# Designing a minibinder against a Hyphomicrobiales glyoxalase

The target was a glyoxalase from Hyphomicrobiales.

Target sequence: MSKLRHVALIVSDPEASAAFYEKAFGMTRCGTARRGIYMTDGMMNLALLKKEGEKERLGVFHFGMWVEDLDKAEKAIQGAGGSYLTGRPTSPNSFYEAKYRDPDGIVFDVTHTGWAGAKQ

Starting binder sequence: MKIEEKGDGYRVILEKNEKGEYVEVLYDDDGNVVSKFVYKSLKEMRNYLKEEIANILKYKDEGEIVKEHLKHFKLHLKVFEAYRKATGEN

Structure prediction before any mutation:
Amino acid sequence: MSKLRHVALIVSDPEASAAFYEKAFGMTRCGTARRGIYMTDGMMNLALLKKEGEKERLGVFHFGMWVEDLDKAEKAIQGAGGSYLTGRPTSPNSFYEAKYRDPDGIVFDVTHTGWAGAKQ
Amino acid sequence: MKIEEKGDGYRVILEKNEKGEYVEVLYDDDGNVVSKFVYKSLKEMRNYLKEEIANILKYKDEGEIVKEHLKHFKLHLKVFEAYRKATGEN
Repeated sequence: MSKLRHVALIVSDPEASAAFYEKAFGMTRCGTARRGIYMTDGMMNLALLKKEGEKERLGVFHFGMWVEDLDKAEKAIQGAGGSYLTGRPTSPNSFYEAKYRDPDGIVFDVTHTGWAGAKQ
Repeated sequence: MKIEEKGDGYRVILEKNEKGEYVEVLYDDDGNVVSKFVYKSLKEMRNYLKEEIANILKYKDEGEIVKEHLKHFKLHLKVFEAYRKATGEN
């Protein structure tokens, strides 16, 4: 089983953005990231990440898939024309948001542990 | 033995646990855990890092998400080499 559970945005001010999503949609804060704030609607994690450097653009940054089984997901991605990029966990006690590419080269995250506030 | 390395807004700690496993935890500047990797041996860790650099080089021009991962990767390499030198382990 796999579910879309994570979207990351690059924003100018994570606190201001969090207030916007709280006021407009009733989203709640559910954690912190290195450069921002995790929000949730009870189903999804929305990460609001502060822009770093002149080259990084405001906008949708990436998304993430929750998967029940990492090995099965990798085989399915590769069988469908995607590819492994980096970060595959090395054991059941390891975790990382492993990076893969779709056939257009769009990078996305895959994890079996999920994201803060998101439903598994 | 616990070995720590820092750089680019991250820090990483590598230590051997009581089961003899090598546990590596990467933290950001705010103390959040970004990753945890558990290896059965330093040879396993070396092989993993070698495979990862080969994969990254295929896609080195892939924008900001790859760029951030490269910061993590530099620290993974640094802590591995520092651990080997400090302990004399292979």

All structures were computer models, and every binding outcome was predicted from them rather than measured.

## Helix 2 and the loop beside the target's Ala33

The first design carried Lys71→Arg in the binder's helix 2, where the lysine had no stable contact with the target. Predicted affinity was on a par with the starting binder, which remained the template, the best design so far. Arginine found no lasting partner either, and the binder's His69 lost contact with the target's Tyr96.

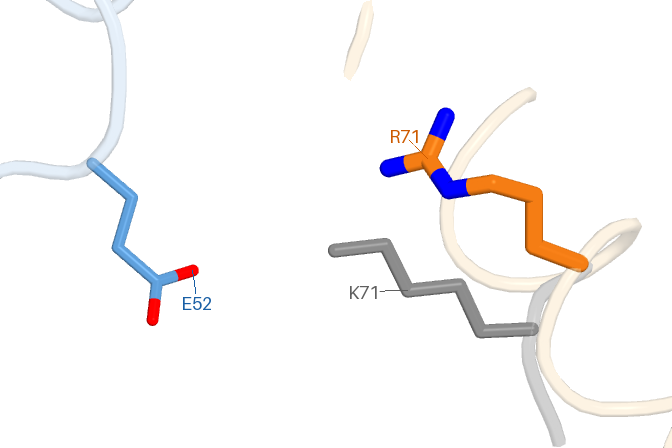
Lys71→Arg near the target's Glu52, with the old side chain gray, the new one orange and target residues blue. In every panel, a dashed line is a polar contact in that particular model; the text counts only contacts that most of the models share.

Asp30→Asn changed a binder loop residue that only grazed the target's Ala33 and Arg34. This variant was predicted to bind better and became the template. Asparagine hydrogen-bonded to the backbone of the target's Ala33. Its amide can donate a hydrogen bond, which a charged aspartate cannot, and that may explain the gain.

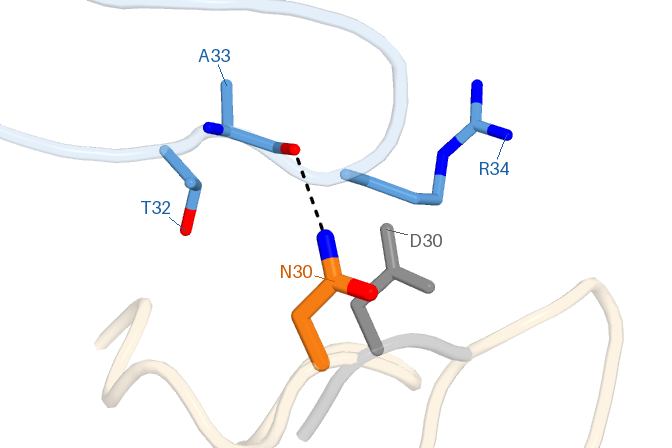
Asp30→Asn with the target's Thr32, Ala33 and Arg34.

## Helix residues facing the target's arginines

Tyr48→Phe removed a hydroxyl from the binder's helix 1. The tyrosine had hydrogen-bonded to the backbone of the target's Arg88 and packed against Arg88 and Thr90. With this mutation, predicted binding fell far below the template's, and the tyrosine was kept. Phenylalanine retained only the contact with Thr90. Since the two residues differ by just the hydroxyl, its hydrogen bond was probably an important anchor.

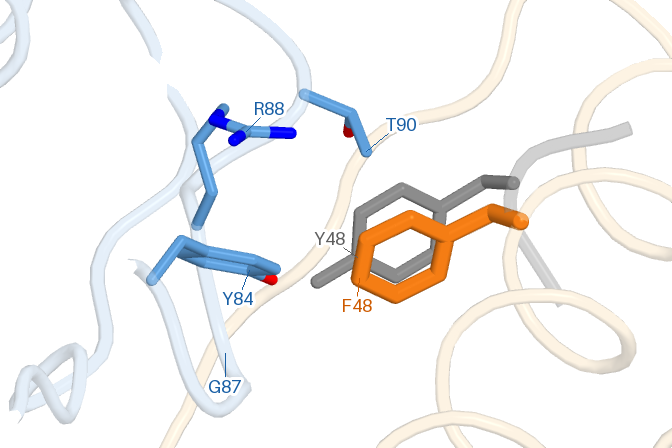
Tyr48→Phe with the target's Tyr84, Gly87, Arg88 and Thr90.

Glu68→Met altered a helix 2 residue that formed a salt bridge with the target's Arg34 but also lay near the target's negative Glu52. The modelled complex was about as stable as before, so the template stood. Methionine only brushed the target's Tyr96, while hydrogen bonds shifted elsewhere. Losing an attraction and a repulsion together may have evened out.

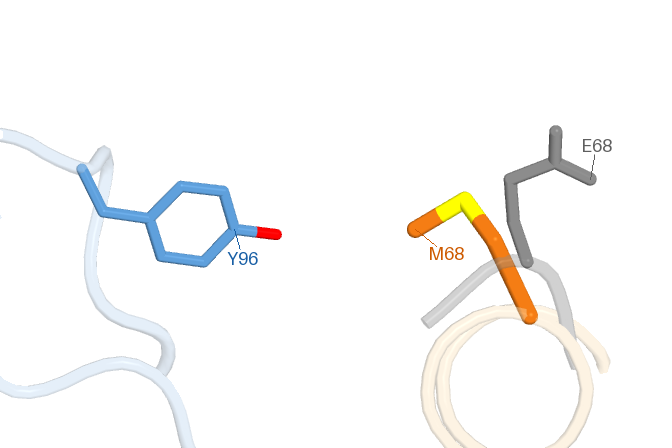
Glu68→Met near the target's Tyr96, with the old binder superimposed on the new pose.

Glu68→Asp shortened the same acidic side chain. Predicted affinity stayed level, and glutamate was retained. Aspartate preserved both the bridge to the target's Arg34 and the proximity to its Glu52, so the balance of charges apparently changed little.

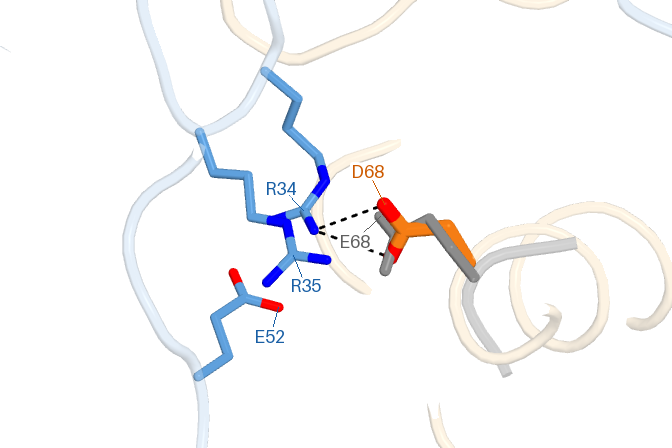
Glu68→Asp with the target's Arg34, Arg35 and Glu52.

Glu62→Pro, at the end of helix 1, replaced a residue that lay against the target's Arg101 and formed a salt bridge with it. The variant was expected to bind about as well and was not adopted. Proline made only glancing contact with the target's Arg101 and Val107. The bridge seemed dispensable, as such pairs often are when water competes for both charges.

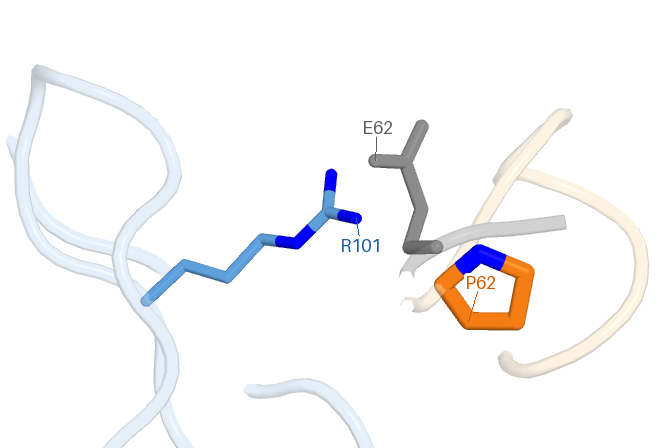
Glu62→Pro beside the target's Arg101.

## The binder's loops and neighboring structure

Asn32→Phe changed a binder loop residue that hydrogen-bonded to both the side chain and the backbone of the target's Thr32. Carrying it, the binder was predicted to bind less well than the template, so asparagine stayed. The ring hardly reached Thr32, and probably offered too little packing to repay the lost hydrogen bonds.

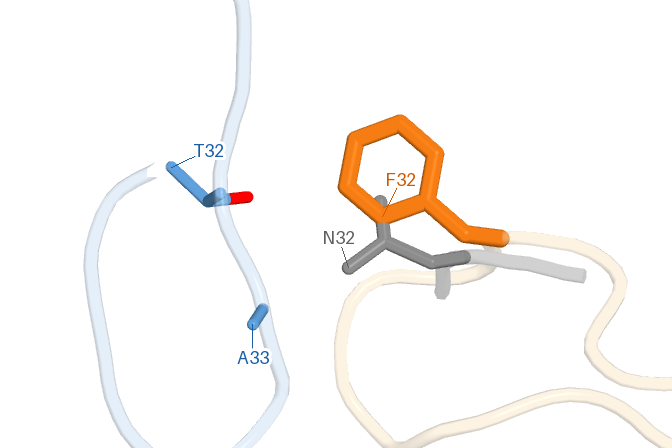
Asn32→Phe with the target's Thr32 and Ala33.

Glu52→Gly removed a side chain from the binder's helix 1 that hydrogen-bonded to the target's Tyr84, Thr86 and Gly87 backbone, and packed against Tyr84. The computed stability of the complex was essentially unchanged, and the template was kept. Glycine made no lasting contact, but the binder's Glu51 formed a salt bridge with the target's Arg88, and the binder's Asn55 engaged the target's Leu85. These neighbors may have compensated.

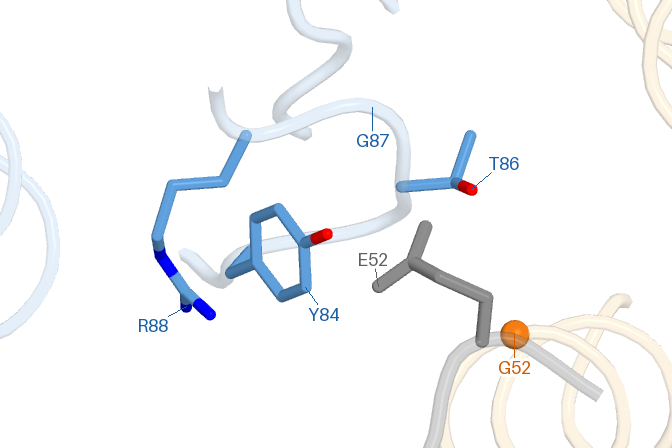
Glu52→Gly with the target's Tyr84, Thr86, Gly87 and Arg88.

Gly63→Tyr fell in the loop between the binder's helices, where glycine had no persistent target contact. Predicted affinity rose, and this design became the template. Tyrosine packed against the target's Leu85, Arg101, Gly105 and Val107, and hydrogen-bonded to Arg101 and the Gly105 backbone. The binder's Ile65 also gained packing on the target's Lys99. A ring with a polar tip likely suited this previously unfilled patch of greasy and polar groups.

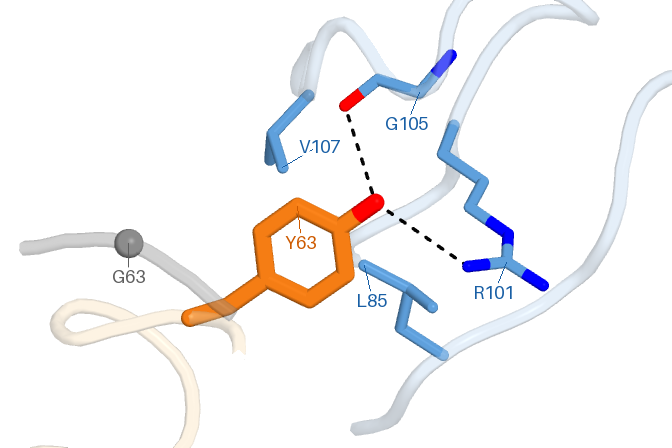
Gly63→Tyr with the target's Leu85, Arg101, Gly105 and Val107.

Val25→Ile enlarged a residue in the binder's strand 3 that made no regular contact with the target. The variant was predicted to bind about equally well and was set aside. Isoleucine likewise stayed out of the interface.

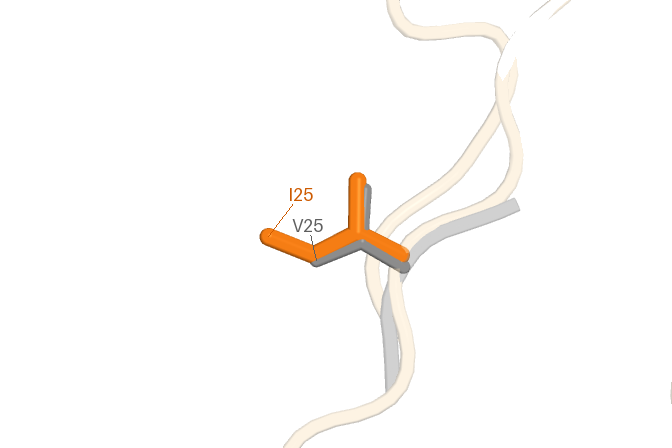
Val25→Ile, with no target residue near enough to show.

## Along helix 2

His69→Asp replaced a binder residue that packed against and hydrogen-bonded to the target's Thr86 and Tyr96. With aspartate, predicted binding improved over the template, and the mutation was carried forward. It kept the Thr86 packing and the Tyr96 hydrogen bond, and added packing and a salt bridge with the target's Lys99. Elsewhere, the binder's Ile56 gained contact with Thr86, while its Glu62 lost the bridge to the target's Arg101. The new charge, the smaller size or both could have helped.

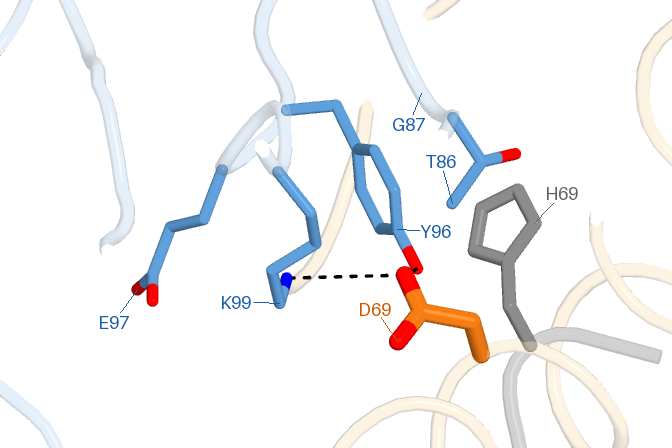
His69→Asp with the target's Thr86, Tyr96, Glu97 and Lys99.

Glu64→Leu removed a binder charge that rested against the target's similarly charged Glu56. The modelled complex was neither more nor less stable, and glutamate remained. Leucine packed against the target's Lys55 and Glu56, but several hydrogen bonds elsewhere disappeared, possibly offsetting any relief from repulsion.

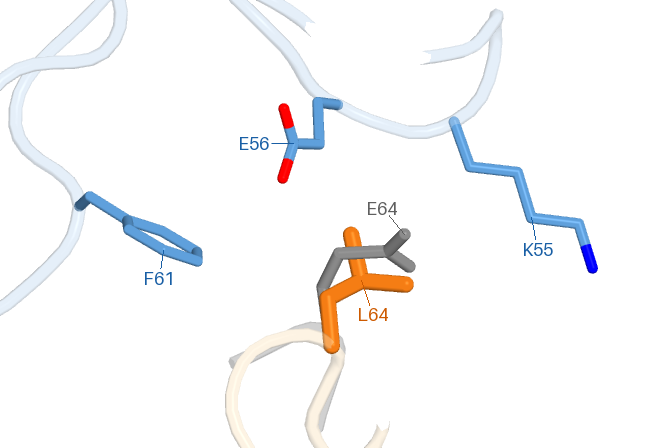
Glu64→Leu with the target's Lys55, Glu56 and Phe61.

Phe80→Leu lay farther along the helix, where phenylalanine had no stable target contact. Predicted affinity matched the template's, which was retained. Leucine also stayed clear of the target, and the contact shifts elsewhere had no evident net effect.

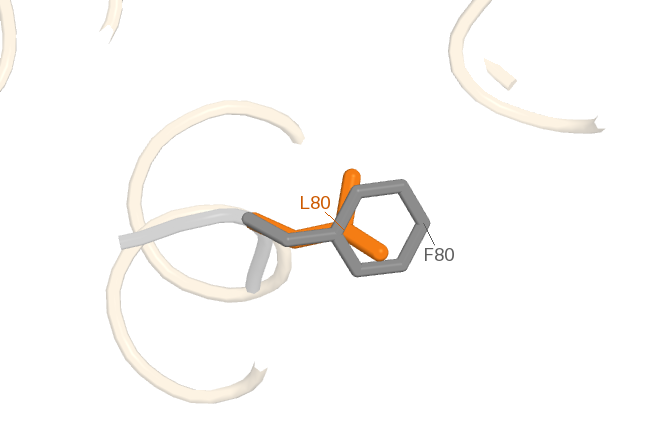
Phe80→Leu, with no target residue in range.

Asp69→Thr revisited the binder residue that now touched the target's Thr86, Tyr96 and Lys99. This variant was expected to bind about as well, so aspartate stayed. Threonine only packed against Tyr96, while the binder's Glu64 and Val66 gained packing on the target's Phe61 and Leu85, respectively. The salt bridge was therefore not essential in the models. Being smaller than histidine may have mattered more than charge.

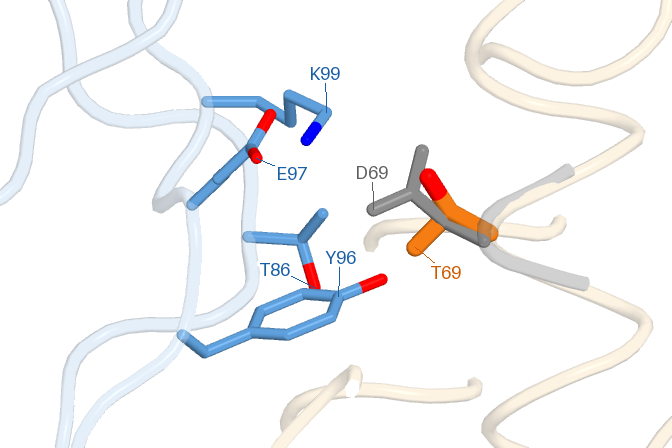
Asp69→Thr with the target's Thr86, Tyr96, Glu97 and Lys99.

## Helix 1 and the loop near the target's Phe95

Asn55→Met changed a helix 1 residue that hydrogen-bonded to the backbone of the target's Leu85. Carrying it, the binder was unchanged in predicted binding, and the template stood. Methionine packed against Leu85 instead, apparently trading a polar contact for a nonpolar one of similar value.

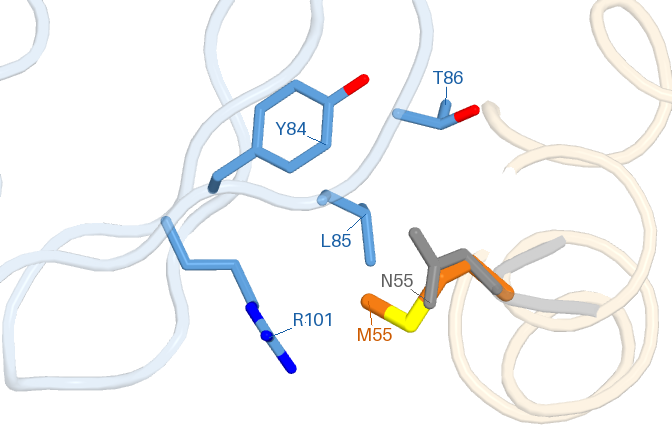
Asn55→Met with the target's Tyr84, Leu85, Thr86 and Arg101.

Val33→Ala trimmed a binder loop residue that only skimmed the target's Phe95. The mutation was predicted to stabilize the complex and joined the template. Alanine touched Phe95 just as lightly, so the contacts did not explain the gain.

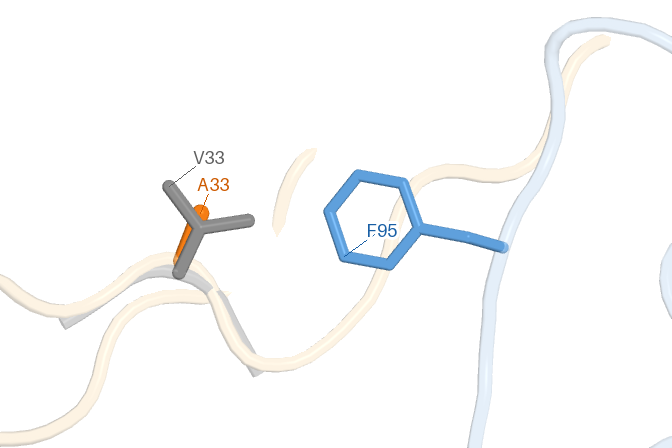
Val33→Ala near the target's Phe95.

Ile56→Val shortened a helix 1 residue packed against the target's Thr86. Predicted affinity held steady, and isoleucine was kept. Valine still reached Thr86, suggesting that either branched side chain was sufficient.

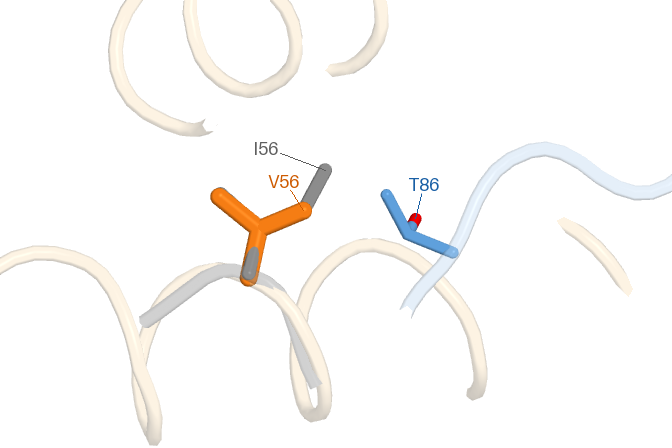
Ile56→Val against the target's Thr86.

Glu44→Ala removed a helix 1 charge that was in marginal contact with the target's Thr90. The variant was predicted to bind much like the template and was not adopted. Alanine made no stable contact, but there had been little to lose.

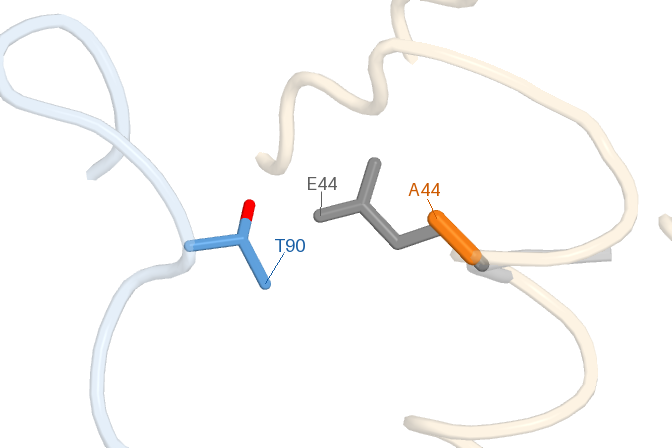
Glu44→Ala near the target's Thr90.

## The assembled interface

The best design combined Asp30→Asn + Val33→Ala + Gly63→Tyr + His69→Asp. It was predicted to bind far better than the starting binder, and its interface was modelled with confidence.

Final binder sequence: MKIEEKGDGYRVILEKNEKGEYVEVLYDDNGNAVSKFVYKSLKEMRNYLKEEIANILKYKDEYEIVKEDLKHFKLHLKVFEAYRKATGEN

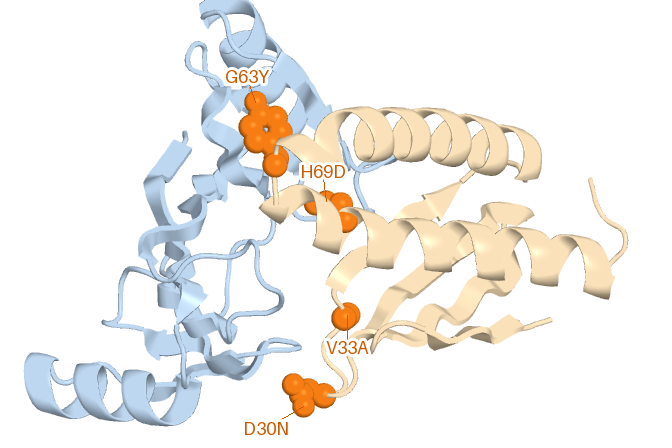
The final complex, with the target pale blue, the binder pale orange and the mutated side chains as orange spheres.

## What this target wants from a binder

The predictions favored well-placed hydrogen bonds to the target's backbone. The clearest case was the binder's Tyr48, reaching the target's Arg88. Asparagines at binder positions 30 and 32 suited the target's Thr32 and Ala33, and tyrosine at 63 covered the target's Arg101 and Val107 while bonding to Gly105. Smaller residues were favored at binder position 69 (aspartate or threonine) and, for unclear reasons, at 33 (alanine).

Other contacts persisted but were never tested by mutation. The binder's strand 4 hydrogen-bonded to the target's Thr90, Ser94 and Phe95, with its Phe37 against the target's Pro89 and Tyr96. The binder's Tyr10 met the target's Arg34, and its Ile65 packed against the target's Phe61, Lys99 and Val107.

The models argued against removing the hydroxyl at binder position 48 or replacing the amide at 32 with a bulky nonpolar ring. Individual salt bridges from binder positions 62, 68 and 69 appeared replaceable, and conservative swaps away from the interface brought no predicted benefit.